Substitutions in a minibinder against TnpV

The target is the TnpV protein from Actinomycetes.

Target sequence: MEGMTMNQFGADAEKHWKGIRAEEYALIEDPTRYFTELGERIAAEIERRTNEQERQQKAGQSEDFMANLAGLNNVAMTVRDDVMREMAFTEPGTTM

Starting binder sequence: MSSIARKLKRRLELLIEALRKAGPEDQPNPIRQLRQTLQLFNSYADPDDYREFRRMAIDIVRAI

Folding the sequences together gives this model.
């Protein structure tokens, strides 16, 4: 079950649509539900991709704590940016 | 709390412990990583948890 509160990804997507895609936003019947669900999908995809890429990096890395941590943070930031671009800032209903 | 938030909290704990033990003499990377980890943590964590770790990080950086 999704949470009842919109996460930051949904909130950021809603803000973007309100400001930049106002006509498309106006067509949404229940914006709060729409962006709450979108935010949960974004969070799930971020988690999925991050876990996969972290596994690949750990399999090939030394036990150097700081180098490993830097790589993990790079993955988390890159995945977050990529998923937001693909799922929040791309036109709704596209195949992406 | 999300699984990402839990992982980031653990990373913050390890970073803070490492900085307290070894200091930052030849490790400009640990402060940068602490900042990046905090920024990510802010995206997922409860505000009170974020503020707690942000305060700990500020105190450590100031002590250096």
């Amino acid at each position: 079950m999704e949470g009842m509160t919109m996460n930051q990804f949904g909130a950021d997507a809603e803000k973007h649509w309100k400001g930049i895609r106002a006509e498309e936003y106006a067509l949404i019947e229940d914006p709060t539900r729409y962006f709450t669900e979108l935010g949960e999908r974004i969070a799930a995809e971020i988690e999925r991709r991050t876990n996969e890429q972290e596994r690949q990096q750990k399999a090939g890395q030394s036990e150097d704590f700081m180098a490993n941590l830097a790589g993990l943070n790079n993955v988390a930031m890159t995945v977050r940016d990529d998923v937001m671009r693909e799922m929040a800032f791309t036109e709704p209903g596209t195949t992406m | 709390m999300s699984s990402i938030a839990r992982k980031l909290k653990r990373r913050l704990e390890l970073l803070i412990e490492a900085l307290r033990k070894a200091g930052p003499e030849d490790q400009p990377n640990p402060i940068r990583q602490l900042r990046q980890t905090l920024q990510l943590f802010n995206s997922y964590a409860d505000p009170d948890d974020y503020r707690e770790f942000r305060r700990m990080a500020i105190d450590i950086v100031r002590a250096i």

All structures and binding effects described here are computed, not measured.

1. The first variant introduces S3H, R11A and L15R into helix 1 of the starting design, the initial parent. Binder S3 hydrogen-bonds to target E47, R11 forms a salt bridge with target E54 and lies against L69 and L72, and L15 touches target M66 and L69. Predicted affinity after these substitutions is reduced, and the parent is kept. No reliable bound arrangement emerges. Removing a charge pair and placing arginine against nonpolar residues are both plausible causes.

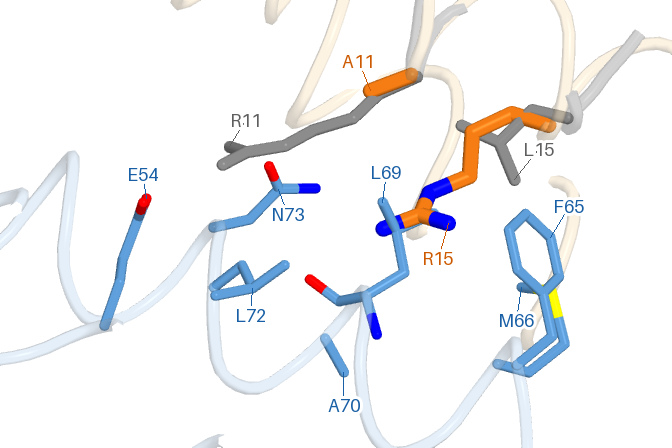
R11A and L15R overlaid on the parent's pose near target E54, M66, L69 and L72, with old side chains gray, new ones orange and target residues blue. In every panel, a dashed line is a polar contact in that particular model; the text goes by what most predictions agree on, which may be fewer bonds.

2. K7A, L40R and Y44A replace a lysine that hydrogen-bonds to target N51, a leucine resting on target N73, A76 and M77, and a tyrosine touching target F9. Modelled binding trails that of the parent, which stays. The variant cannot be placed with confidence. The alanines probably give up useful contacts, while arginine brings charge to a largely nonpolar patch.

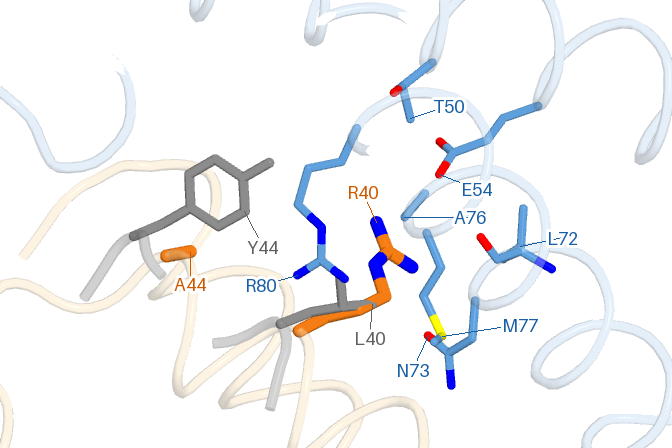
L40R and Y44A overlaid on the parent's pose, with target N73, A76, M77 and R80.

3. L14G removes the side chain that meets target F65, and L40K alters the one lying on target N73, A76 and M77. The prediction, in short, is worse binding, and neither is kept. The model settles on no dependable complex. Glycine may loosen binder helix 1, and lysine may be unwelcome near target R80, but their effects cannot be separated.

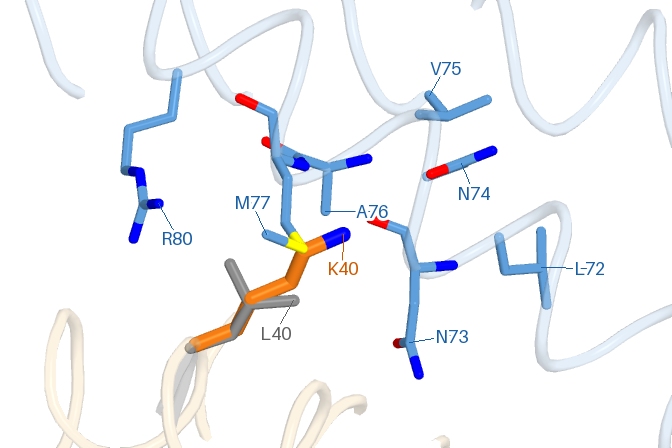
L40K overlaid on the parent's pose among target N73, A76, M77 and R80.

4. N29I changes a residue that only grazes target M66, while L40D replaces the leucine against target N73, A76 and M77. Together they are predicted to weaken binding, so the parent stands. The new contacts are uncertain. Aspartate is short and costly to strip of water, which probably makes it a poor stand-in for leucine.

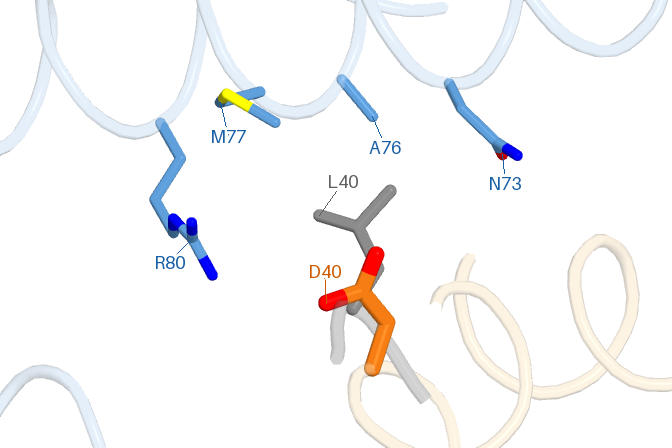
L40D beside target N73, A76, M77 and R80.

5. Q33Y modifies a glutamine that touches target M66, L69 and A70 and hydrogen-bonds to N73. Computed affinity holds about steady, and the parent keeps its glutamine. Tyrosine still meets target M66 and A70 but gives up L69 and the hydrogen bond. Its broad ring may roughly make up for those losses.

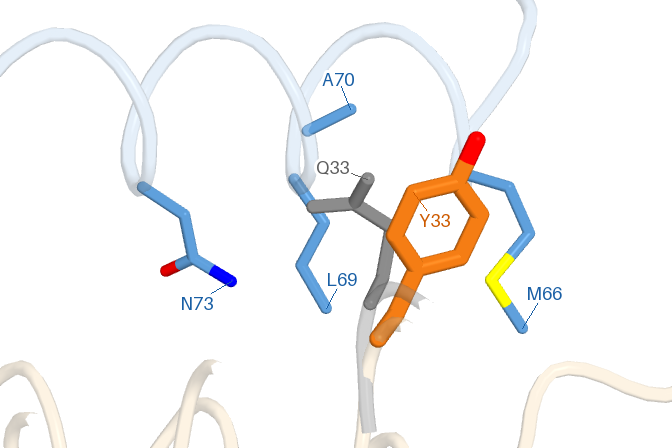
Q33Y with target M66, L69, A70 and N73.

6. I4M replaces a helix 1 isoleucine that sits against target I46 and E47. Placed in the parent, it appears highly favorable to predicted binding, and this variant becomes the parent. Methionine lies along target E47 and T50 and makes a backbone hydrogen bond to E47. Binder Y44 now touches target A43 and hydrogen-bonds to its backbone, although binder Q33 leaves target L69 and binder L40 leaves target A76. The flexible, unbranched side chain may let this end of the binder seat more comfortably.

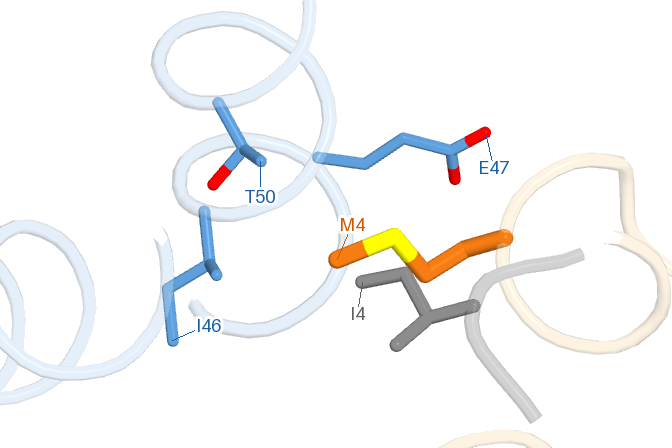
I4M with target I46, E47 and T50.

7. N29E, N42K and Y44H come together. Binder N29 has no lasting target contact, N42 brushes target Q8, and Y44 touches target F9 and A43 while bonding to the A43 backbone. Expected affinity after the change is reduced, and the parent is retained. Binder E29 skims target M66 and A70, K42 finds no stable partner, and H44 keeps only target F9. Binder M4 also loses its backbone bond to target E47. The lost hydrogen bonds may explain the decline.

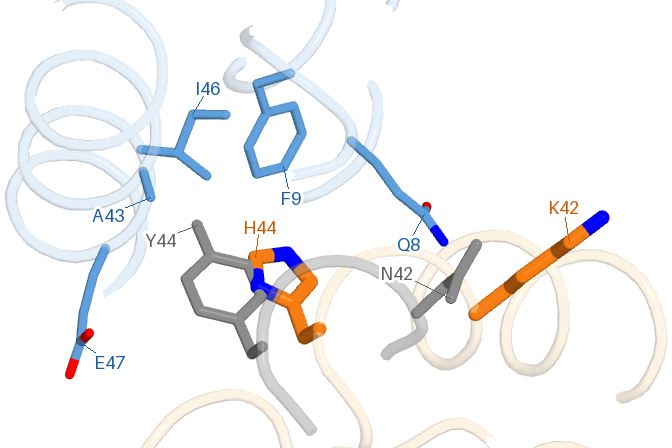
Y44H and N42K near target Q8, F9 and A43.

8. K7Q, L15Y and S43F alter a lysine bonded to target N51 and E54, a leucine against target M66 and L69, and a serine beside target F9. Predicted binding falls far behind that of the parent, which remains in place. No trustworthy pose is found. The aromatic rings may crowd the interface, and glutamine cannot reproduce the lysine's salt bridge.

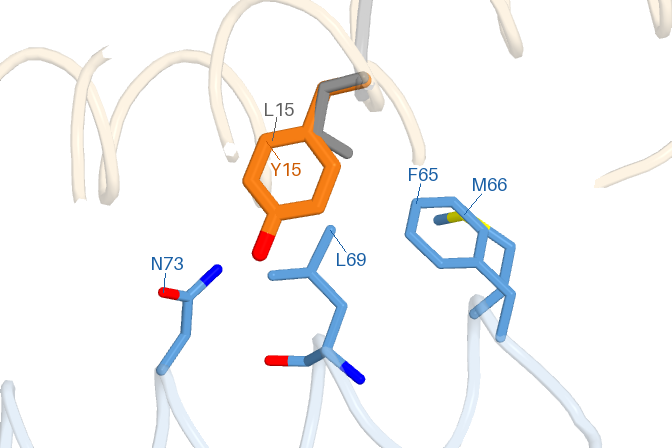
L15Y overlaid on the parent's pose, with target F65, M66, L69 and N73.

9. Q39D replaces a helix 2 glutamine in marginal contact with target R80. The computed verdict is likely worse binding, and the variant is set aside. Aspartate forms a salt bridge with R80, and binder L40 gains contact with target N73 and A76. However, the backbone hydrogen bonds linking binder M4 to target E47 and binder Y44 to target A43 disappear. The new charge pair seems to shift the binder at a cost elsewhere.

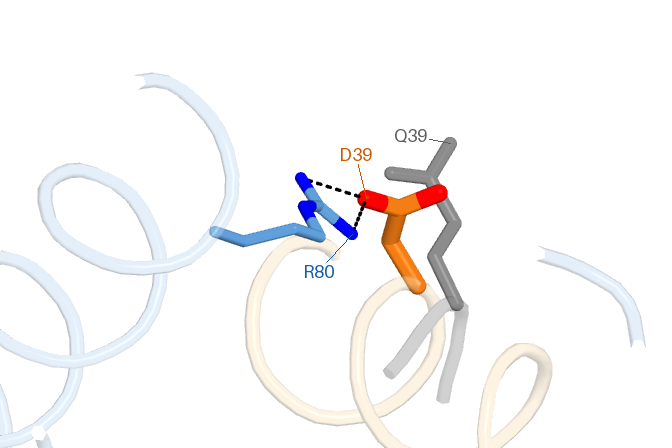
Q39D and target R80.

10. K7N, L40A and Y44F change the lysine paired with target N51 and E54, the leucine now on target F9 and M77, and the tyrosine at target F9 and A43. In the model they greatly weaken binding, and none is carried forward. The bound geometry is unresolved. Asparagine lacks the charge, alanine the bulk and phenylalanine the hydroxyl of the residue it replaces, and any of these could matter.

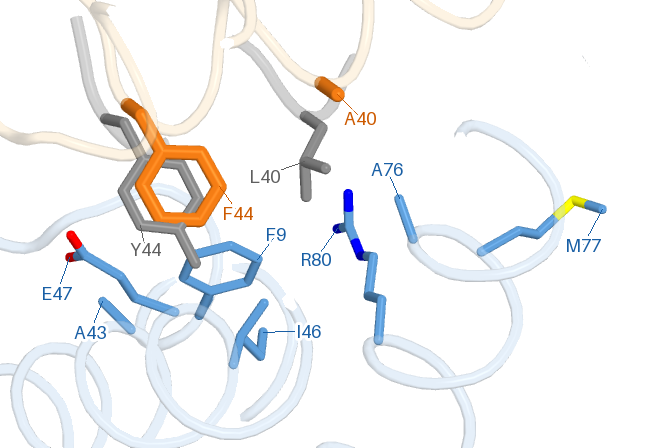
Y44F and L40A with target F9, A43, A76 and M77.

11. Y44H alone modifies the tyrosine that touches target F9 and A43 and bonds to the A43 backbone. Predicted affinity falls sharply, so the parent keeps tyrosine. Histidine rests on target F9 and I46 without the bond to A43. Binder M4 loses its backbone bond to target E47, and binder Q36 parts from target M77. Histidine is probably too short to supply a link that matters in this parent.

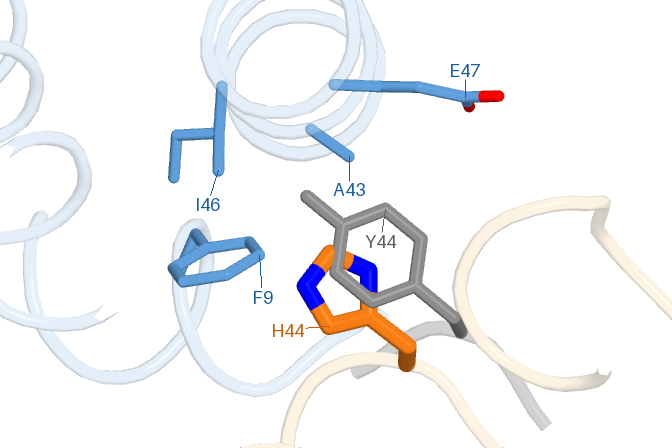
Y44H among target F9, A43, I46 and E47.

12. L40A and Y44A shorten the leucine on target F9 and M77 and the tyrosine on target F9 and A43. The pair seems strongly unfavorable to modelled binding, and the parent is unchanged. No convincing complex results, presumably because methyl groups cannot cover the nonpolar surface around target F9.

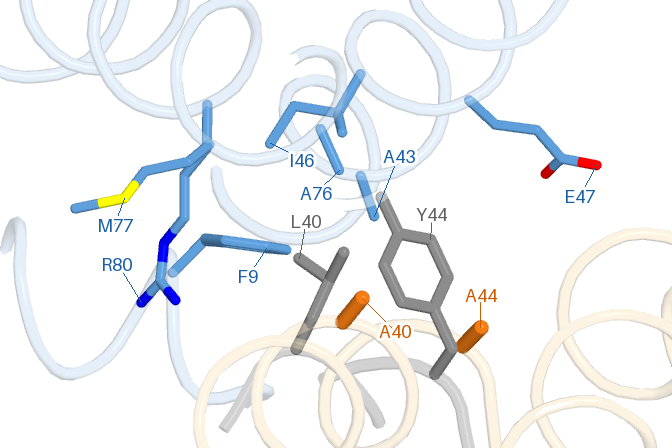
Y44A and L40A with target F9, A43, A76 and M77.

13. Q33L, T37L and Q39D all lie in helix 2. Binder Q33 touches target A70 and N73, Q33 and T37 each hydrogen-bond to that N73, and Q39 scarcely reaches target R80. Predicted affinity after these substitutions is improved, making this variant the parent. Binder L33 covers target M66, L69 and A70 with a backbone hydrogen bond to N73, L37 meets target L69 and N73, and D39 forms a salt bridge with target R80. Binder Q36 picks up a hydrogen bond to target N73. Meanwhile binder P30 leaves target M66, and the bonds from binder M4 and Y44 to target E47 and A43 are lost. Since Q39D alone is unfavorable, the leucines' nonpolar packing probably drives the gain, though neither is isolated here.

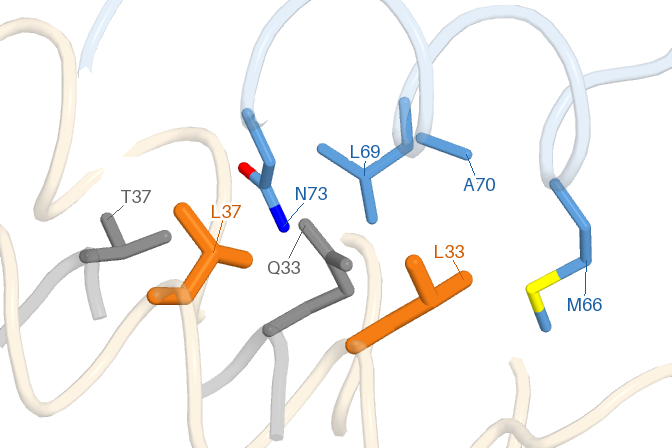
Q33L and T37L with target M66, L69, A70 and N73.

14. L33H replaces the leucine that spans target M66, L69 and A70 and has a backbone bond to N73. Computed binding trails that of the parent, and leucine stays. Histidine touches only target A70, suggesting that this polar ring fits the hydrophobic patch less well.

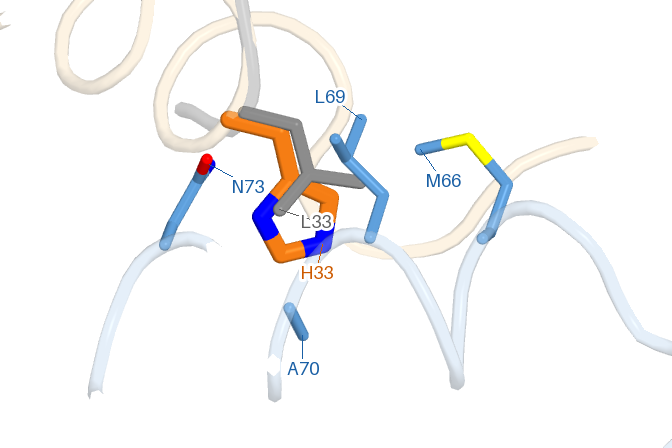
L33H with target M66, L69, A70 and N73.

15. L37V shortens the side chain lying against target L69 and N73. The expectation, in brief, is much worse binding, and the parent is kept. The variant has no well-defined placement, so contacts cannot explain the result. Valine may fall short of target L69, and its branching near the backbone is less suited to a helix.

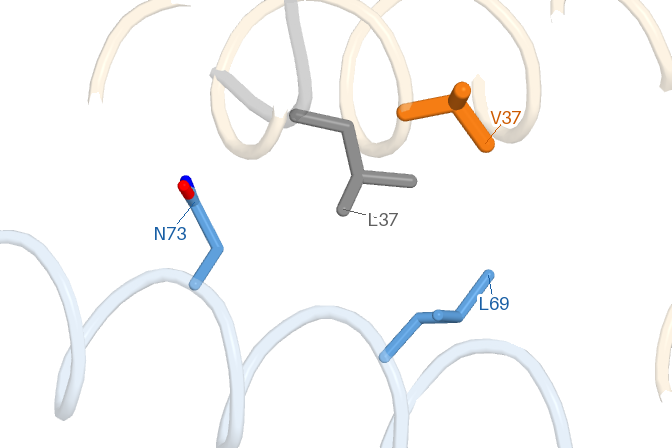
L37V beside target L69 and N73.

16. N29E and Y44H change an asparagine with no persistent target contact and a tyrosine that now touches only target F9. They are predicted to strengthen binding, and the variant becomes the parent. Binder H44 stays on target F9, and E29 just grazes target A70. Binder P30 regains target M66 and D39 adds a backbone hydrogen bond to target R80, while L37 leaves target N73. Unlike in variants 7 and 11, the tyrosine has no bond to target A43 to lose, which may be why histidine is now acceptable. The gain cannot be assigned to either substitution alone.

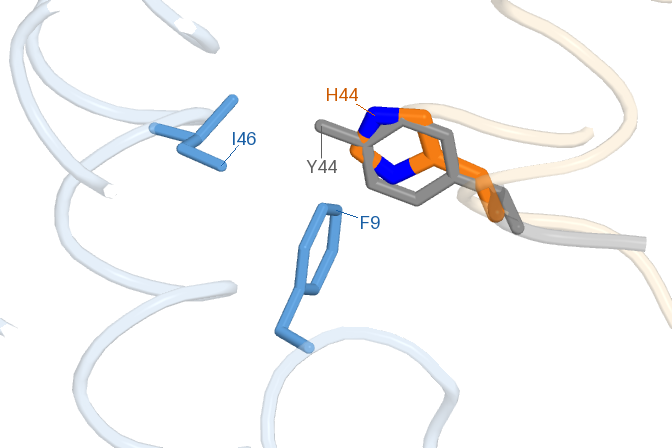
Y44H with target F9 and I46.

17. L37T, N42K and I60A modify the leucine on target L69, an asparagine lightly touching target Q8, and a helix 3 isoleucine with no regular target contact. Modelled affinity falls, and the parent stands. Binder T37 trades target L69 for a hydrogen bond to N73, while K42 and A60 remain peripheral. Hydrogen bonds from binder L33 to target N73 and from binder D39 and S43 to target R80 are lost. A polar contact seems a poor exchange for leucine's packing, although I60A could also disturb the binder's fold.

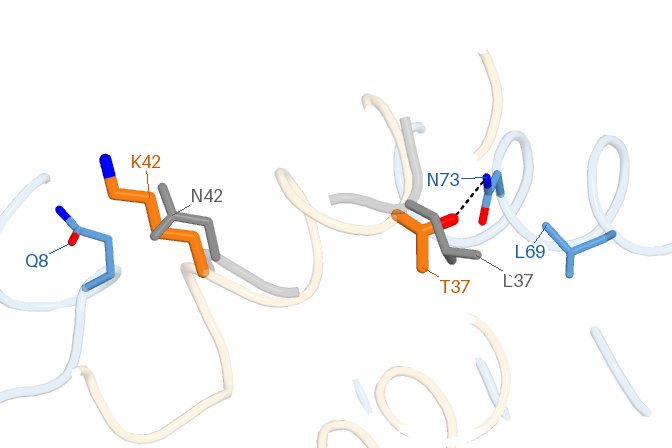
L37T and N42K with target Q8, L69 and N73.

18. S43I replaces a serine that touches target F9 and hydrogen-bonds to target R80. In the parent it appears unfavorable to predicted binding, and serine is retained. Isoleucine lies against F9 and R80 but cannot make the hydrogen bond, and binder D39 loses its salt bridge and backbone bond to R80. The added bulk probably displaces the arginine from its polar partners.

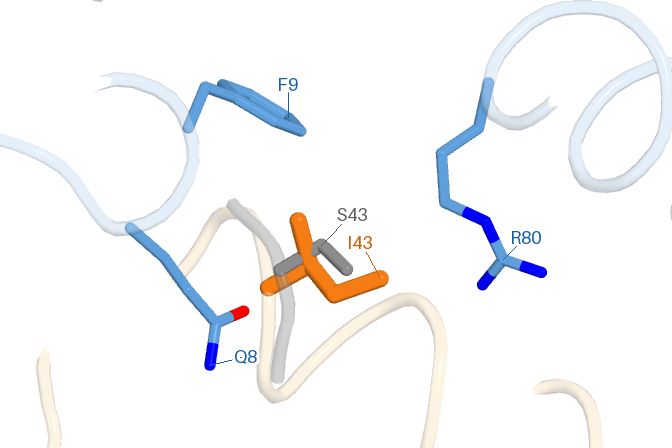
S43I with target Q8, F9 and R80.

The best design overall is variant 16, which carries I4M, N29E, Q33L, T37L, Q39D and Y44H. It is predicted to bind far better than the starting design, and its interface is modelled with confidence.

Final binder sequence: MSSMARKLKRRLELLIEALRKAGPEDQPEPIRLLRQLLDLFNSHADPDDYREFRRMAIDIVRAI

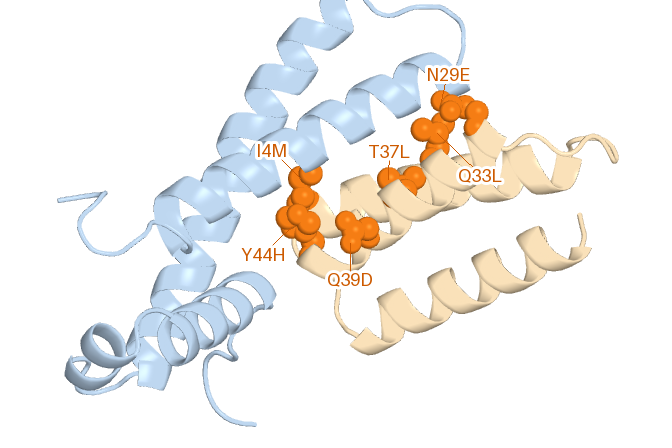
The whole final complex, with the target pale blue, the binder pale orange and side chains that differ from the start as orange spheres.

The predictions favor a binder that covers the target's nonpolar patches with helices 1 and 2 and pairs with the charges beside them. On helix 1, methionine at position 4, against target T50, gives the clearest gain from a single substitution. Binder K7 and R11 supply positive charge to target E54, and L14 and L15 cover the patch formed by target F65, M66 and L69, although these positions are changed only in combination.

On helix 2, the predictions favor leucines at 33 and 37 around target L69 and, on evidence from combined substitutions, at 40 against target A76 and M77. A small polar serine at 43 shares target R80 with binder D39, an aspartate favored only in company with L33 and L37. Position 44 suits a ring against target F9: tyrosine where it can bond to the target A43 backbone, with histidine acceptable alongside binder E29 once that bond is absent. The models disfavor charge or truncation at 40, histidine in place of leucine at 33, valine or threonine at 37, and isoleucine at 43.